Designing a minibinder against a bacterial nucleotidyltransferase

Our target was a bacterial nucleotidyltransferase.

Target sequence: MKTDKSINQFGLRESDLAYIVKTLSRFDTIDKAIIFGSRAKGTYRNGSDVDIAIKGTIDLKTIAKLSYLLNQESFMPYKFDIVNYSKTQHGDLKEHIDRVGILIYDKNILQSA

Starting minibinder: NPPGVLSEDQRMAKYRRIQIFDEWKELRDELLDARAKVEQGEDAEENEILIKILAFALPRKAKTLRRVAAKEAELAARQ

Here is the predicted structure of the unmutated complex.
């Protein structure tokens, strides 16, 4: 595990990003995951949420379980806000995700590795 | 931005707050529905599991809502 020198563009430890991706891969119904918000824009501060949009066949149970795994079970120091992209109702929020979001997980790519 | 126009950060915080509140309401409604189904004997085992998941998720969504609302207020105070 690397020290503070391994902080990525999102302000996350690289090992924590790997853990997030591994956790996402446990859900067959999640096709893609995208970091958005301040951590994608590079404007985050200490304590900023980690905003993650997920794409796929996503139900409330998936959102609730993923949030639990990342926020409670993982012991990571971040606060995660999980958003179902296809149920995002406000065009400005969708446009933001599309414009500034950074793909961190794609089932078809990572499953083949 | 011109007077009376929200900045991008302000719009983002506003829409995140609204969406998070809608998600909280949806989780609450699903929890109530699952509880009703257990009382009626409808798919009780599945709905008992769902109740546990949703009852954990609701307070966490409420905490997220408070954080985003606080950020929204902070951004408004800067304007």
């Amino acid at each position: 595990m690397k020290t503070d020198k391994s902080i990525n563009q999102f302000g996350l430890r690289e090992s924590d990003l790997a853990y997030i991706v591994k956790t996402l891969s446990r859900f067959d119904t999640i096709d893609k995951a995208i970091i958005f918000g301040s951590r994608a824009k590079g404007t985050y501060r200490n304590g900023s949420d980690v905003d993650i949009a997920i794409k796929g066949t996503i139900d409330l149970k998936t959102i609730a379980k993923l949030s639990y795994l990342l926020n409670q079970e993982s012991f990571m120091p971040y606060k995660f806000d999980i958003v179902n992209y296809s149920k995002t109702q406000h065009g400005d929020l969708k446009e933001h995700i599309d414009r500034v979001g950074i793909l961190i997980y794609d089932k078809n790519i990572l499953q083949s590795a | 931005n011109p007077p009376g126009v929200l900045s991008e950060d302000q719009r983002m915080a506003k829409y995140r707050r609204i969406q998070i509140f809608d998600e909280w309401k949806e989780l609450r409604d699903e929890l109530l529905d699952a509880r009703a189904k257990v009382e009626q004997g409808e798919d009780a085992e599945e709905n008992e599991i769902l109740i546990k998941i949703l009852a954990f998720a609701l307070p966490r969504k409420a905490k997220t809502l408070r954080r985003v609302a606080a950020k929204e207020a902070e951004l408004a105070a800067r304007q």

Nothing here was measured; every structure and outcome is a computational prediction.

1. The A57E variant of the binder gained a great deal of predicted affinity. The starting design had no reliable placement on the target, but now Glu57, on the binder's second helix, rested against target Ala64 and hydrogen-bonded to Ser67. That bond, impossible for alanine's side chain, may have helped position the helix. This became the running best.

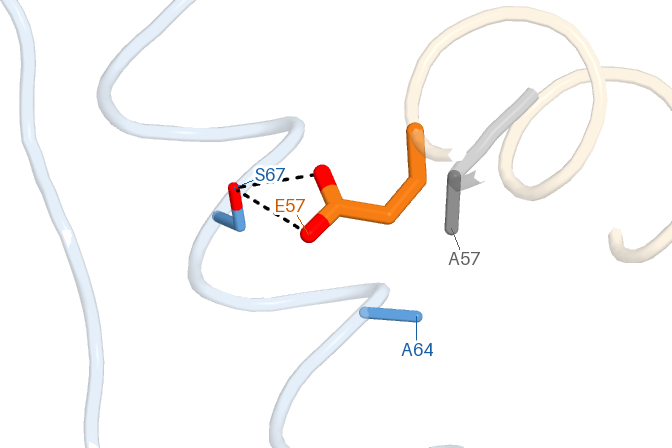
A57E beside target Ala64 and Ser67, with the old side chain gray, the new one orange and target residues blue. Each close-up shows one of several predicted models, with close polar atoms joined by dashes; the description keeps to bonds found in a majority of the models.

2. Now, when it came to W24F/I53F/E57A/P59K, predicted binding got far worse. Restoring alanine at binder position 57 removed the hydrogen bond to target Ser67. Binder Phe53 touched only target Tyr68, where isoleucine had also reached Ala64 and Lys65, and positions 24 and 59 made no lasting contact. Given the first design, losing Glu57 was the natural suspect.

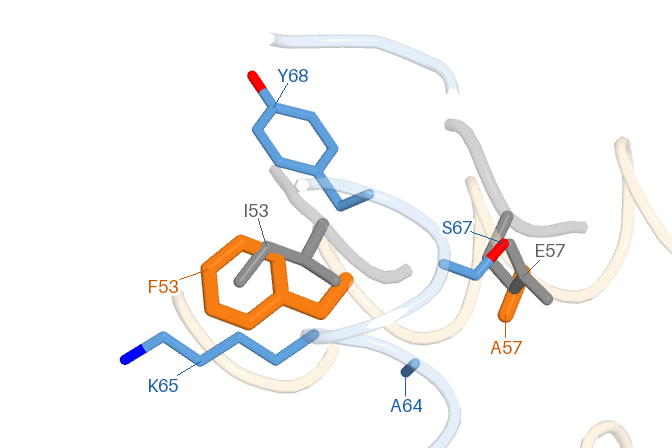
I53F/E57A with target Ala64, Lys65, Ser67 and Tyr68.

3. Against the target, E8D/F56I made for an essentially unchanged binder in the prediction. On the binder's first helix, the shorter Asp8 preserved the salt bridge to target Arg99. Binder Ile56 gave up target Asn71 but still met Tyr68 and Gln72. Neither mutation was kept.

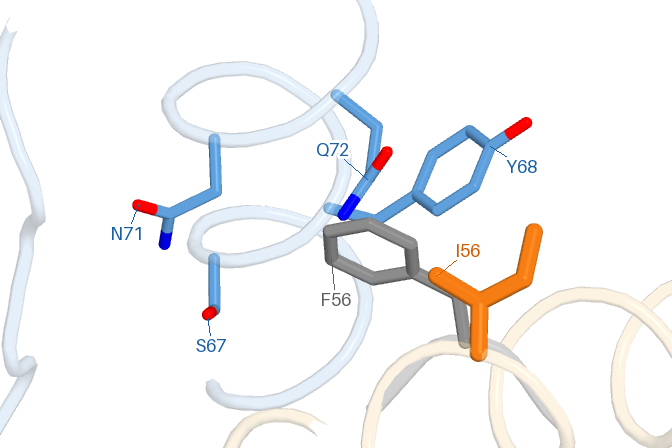
F56I with target Ser67, Tyr68, Asn71 and Gln72.

4. Owing to V38G/K71L, the modelled complex strengthened. Neither binder position, 38 in the loop or 71 on the second helix, held onto the target before or after, so the effect was presumably indirect. The binder shifted, its Glu8 pairing with target Lys41, its Asp9 bonding to Thr43 and its Tyr15 meeting Leu93, while some other contacts lapsed. Both mutations went forward.

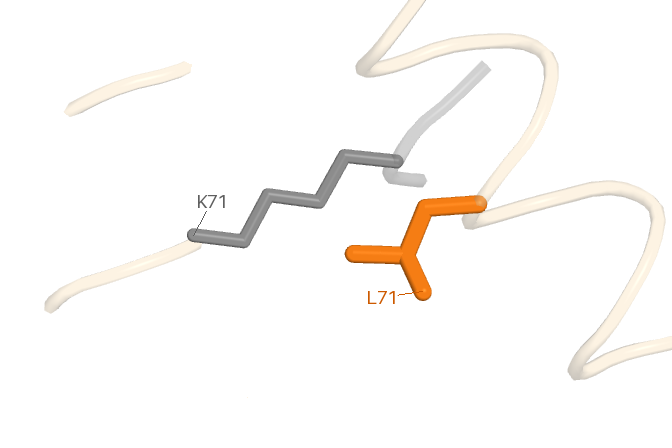
K71L, with the old binder overlaid on the new placement and no target residue near enough to draw.

5. So, the R16E/N47M variant versus the running best: the variant was predicted to bind far more weakly. Binder Arg16 had lain against target Phe36 and formed salt bridges with Asp49, Asp51 and Asp81. Glutamate put negative charge into that acidic cluster, a likely source of repulsion. Binder Met47 also lost asparagine's hydrogen bond to target Lys61, so both mutations may have contributed.

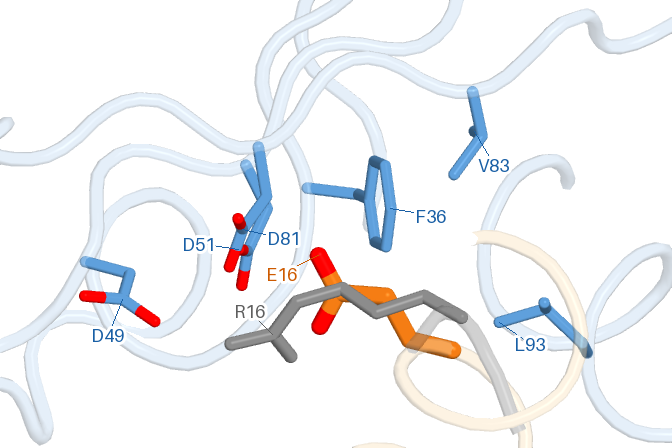
R16E with target Phe36, Asp49, Asp51 and Asp81.

6. The W24F/I53F variant was expected to bind more tightly than the running best, and replaced it. Binder Phe24 kept target Ala64 but released Ser67, which binder Phe53 picked up alongside Tyr68. The binder's Ile49 and Leu50 also gained contacts along that target helix, suggesting a snugger fit. Remember that both mutations appeared in design 2: their companions there, or the earlier binding arrangement, probably masked the benefit.

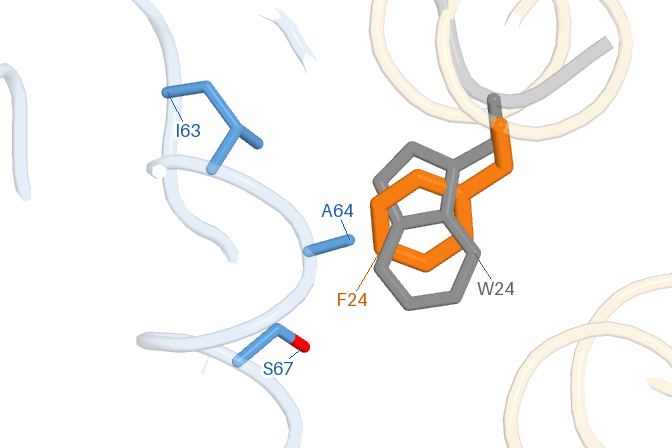
W24F with target Ile63, Ala64 and Ser67.

7. The E26Q/F56K variant lost much of its predicted affinity. Binder Gln26 only grazed target Leu60, where glutamate had sat firmly, while Lys56 met target Tyr68 in place of phenylalanine's faint contact with Gln72. The binder moved, loosening its Arg16 against target Asp51 and Asp81 and bringing its acidic Glu23 near Asp81. That rearrangement may explain the loss.

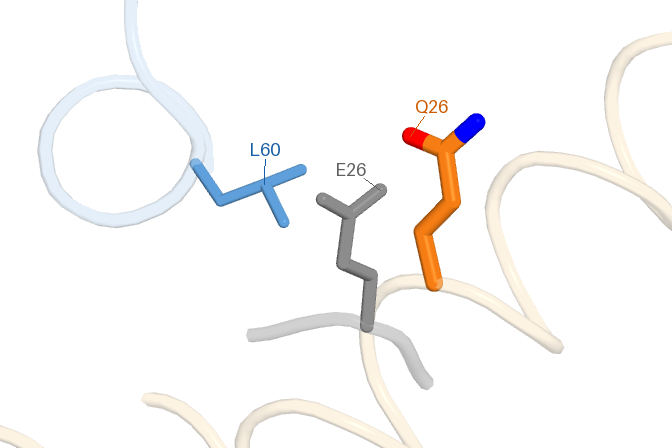
E26Q with target Leu60.

8. Now, with D9E/M12F/I20V/F53L, computed binding got far worse. Binder Phe12 kept methionine's partners, target Asp92, Leu93 and His96, but Glu9 lost the salt bridge to target Lys41. The smaller Val20 merely brushed target Ile82 and Val83, and Leu53 let go of target Ser67. Thinner packing on both binder helices plausibly hurt, though no single mutation could be blamed.

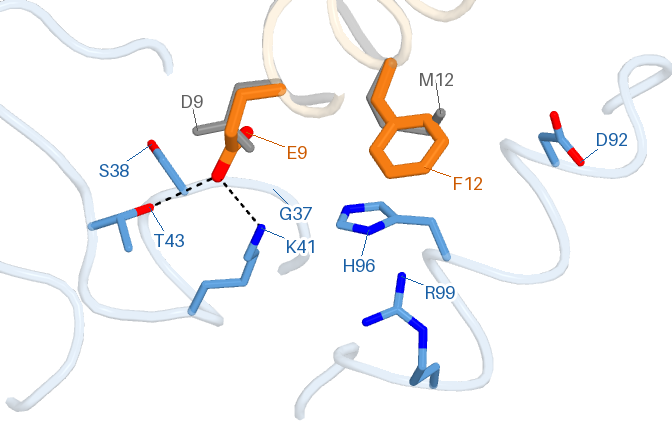
D9E/M12F with target Ser38, Lys41, Thr43, Asp92 and His96.

9. Against the target, R17P/L50F made for a far worse predicted binder. Binder Pro17 gave up arginine's salt bridge to target Asp49, and proline, lacking a backbone amide hydrogen, may have distorted the first helix; neighboring Arg16 and Ile20 both lost packing. Binder Phe50 retained leucine's partners, target Lys61, Ala64 and Lys65.

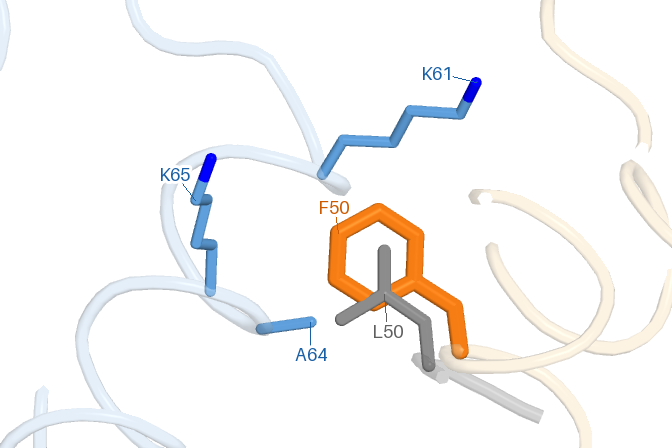
L50F with target Lys61, Ala64 and Lys65.

10. Owing to E8D/R60P, the modelled complex weakened. Binder Glu8 had been bridging target Lys41 and Arg99, and aspartate held neither, although it had reached Arg99 in design 3, before the binder shifted. Binder Pro60 removed a positive charge near target Lys79, but any relief was apparently outweighed by the lost bridges, by proline straining the helix, or both.

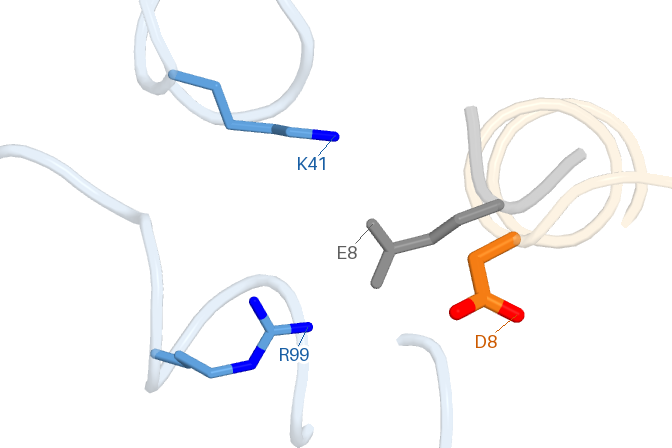
E8D with target Lys41 and Arg99.

11. So, L50M/R60M versus the running best: the variant bound far more weakly in the prediction. Binder Met60 replaced a like-charge encounter with packing against target Asn71 and Lys79. But Met50 retained only target Lys61, losing Ala64 and Lys65. The binder also shifted, and its Arg16 lost target Phe36 and the bridge to Asp49, which probably outweighed any local gain.

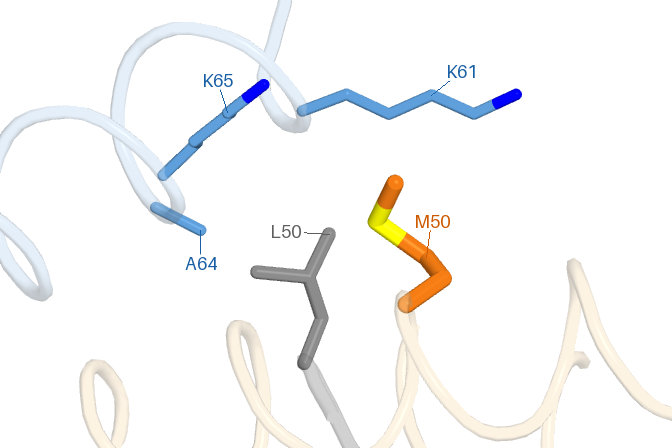
L50M with target Lys61, Ala64 and Lys65.

12. The L27I/F53R variant was expected to bind less tightly than the running best. Binder Ile27 kept target Leu60 but lost Lys61. Binder Arg53 still lay against target Tyr68, yet brought positive charge close to Lys65. Repulsion there may have encouraged the accompanying shift, in which binder Arg16 again lost packing against the acidic cluster.

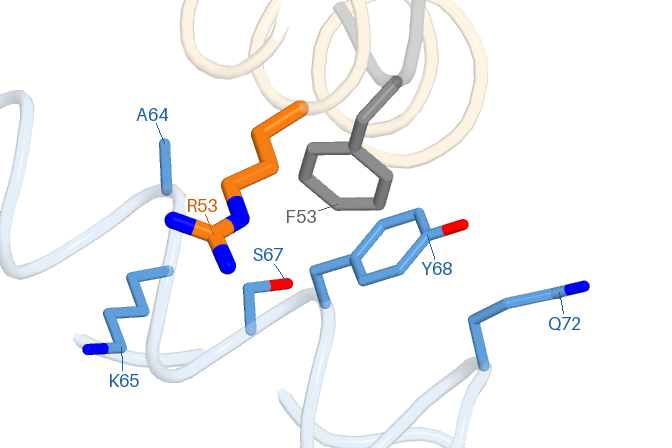
F53R with target Ala64, Lys65, Ser67, Tyr68 and Gln72.

13. The I20K/F53W variant lost predicted affinity heavily. Binder Lys20 traded isoleucine's packing along target Asp81, Ile82 and Val83 for a salt bridge to Asp81, a hydrogen bond to Ile82's backbone and contact with Ile63. Binder Trp53 touched more of the target helix than phenylalanine had. Why didn't those contacts pay? Perhaps burying lysine was costly, and binder Arg16 also lost its bridge to target Asp49.

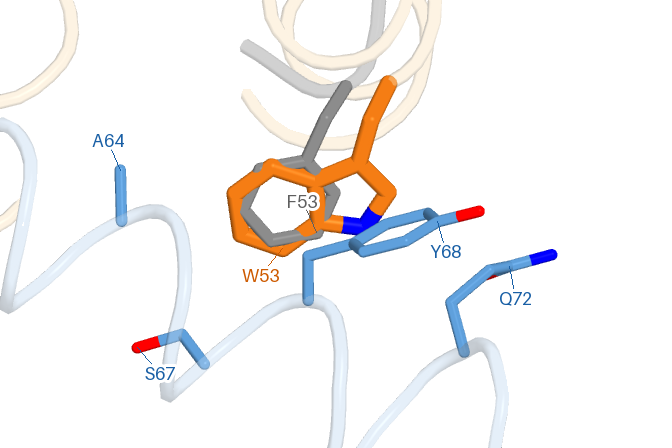
F53W with target Ala64, Ser67, Tyr68 and Gln72.

14. Now, when it came to Q19F/L27A, predicted binding stayed about where it was. Binder Phe19 exchanged glutamine's hydrogen bonds, to target Thr88 and the Asn84 backbone, for broader packing that included Lys87. Binder Ala27 kept target Leu60 but lost Lys61. Gains and losses seemingly balanced, and design 6 remained the running best.

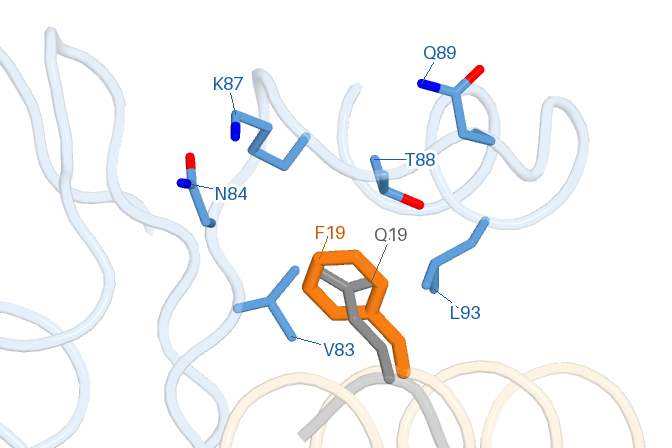
Q19F with target Val83, Asn84, Lys87 and Thr88.

15. Against the target, R17K/R60E/K61Y/R67E made for a better predicted binder. The binder's Arg60 and Lys61 had both crowded target Lys79 with positive charge. With those gone, binder Glu57 formed a salt bridge to it, and Tyr61 hydrogen-bonded to target Lys79 and Asp81. Binder Lys17 bridged target Asp81 as well as Asp49, while Glu60 and Glu67 found no steady partner. Better charge matching probably helped, and the mutations went forward together.

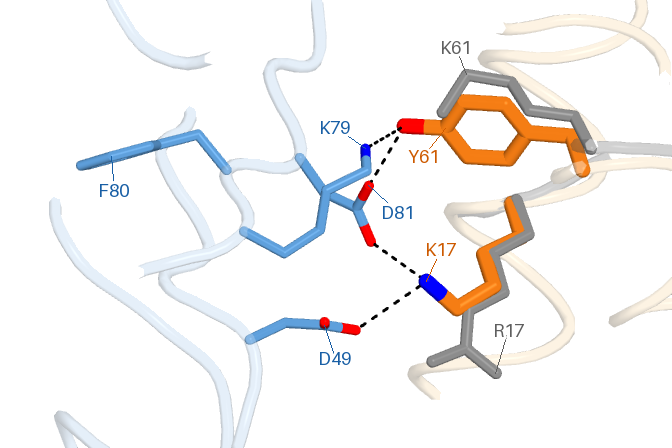
R17K/K61Y with target Asp49, Lys79, Phe80 and Asp81.

16. With Q19I/E26H, the modelled complex stayed about as strong as before. Binder Ile19 lost glutamine's hydrogen bonds and only skimmed target Thr88, His90 and Leu93, while His26 loosened the contact with target Leu60. The contacts didn't explain why this cost so little. Neither mutation was kept.

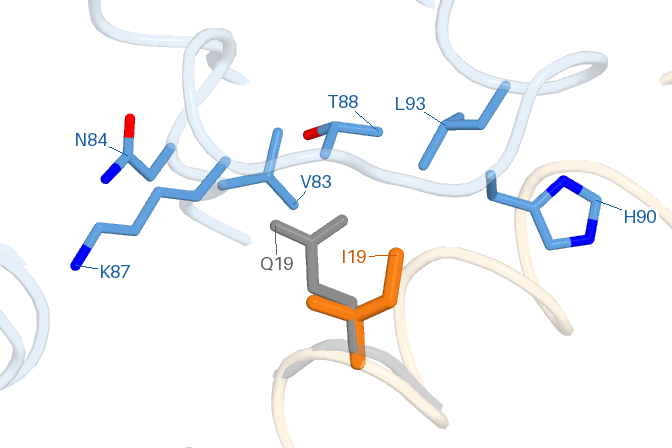
Q19I with target Val83, Asn84, Thr88, His90 and Leu93.

The best overall was design 15, predicted to bind far better than the start, with a confidently modelled interface. It carried R17K/W24F/V38G/I53F/A57E/R60E/K61Y/R67E/K71L.

Final sequence: NPPGVLSEDQRMAKYRKIQIFDEFKELRDELLDARAKGEQGEDAEENEILIKFLAFELPEYAKTLREVAALEAELAARQ

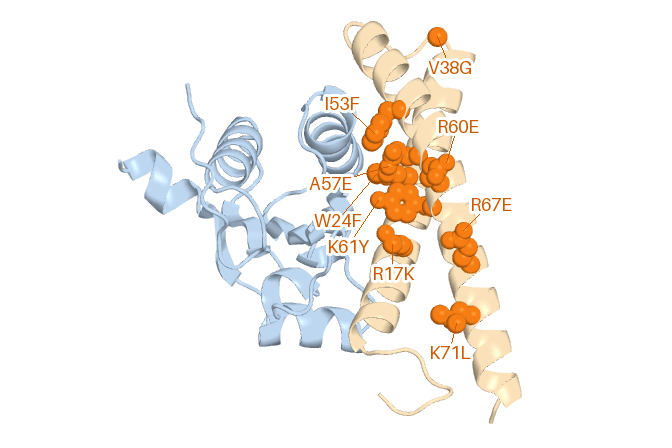
The final complex, with the target pale blue, the binder pale orange and side chains changed from the start as orange spheres.

So what did this target want? The predictions favored matched charges: binder Arg16 and Lys17 facing the target's Asp49, Asp51 and Asp81 cluster, and binder Glu8 and Asp9 facing its Lys41 and Arg99 patch. Near target Lys79, they favored an acid at binder position 57 and a neutral hydrogen-bonding tyrosine at 61.

They also favored well-fitted hydrophobic side chains: binder Ile20 on the target strand around Ile82, Met12 and Tyr15 on target Leu93, and Phe24, Leu50 and Phe53 along the target helix from Ala64 to Tyr68. Binder position 19 was more forgiving.

Most mutations came in groups, so individual preferences remain inferences. With that caution, the predictions favored avoiding acid at binder position 16, positive charge at 20 or 53, proline within the helices, and changes that pulled Arg16 away from its acidic partners.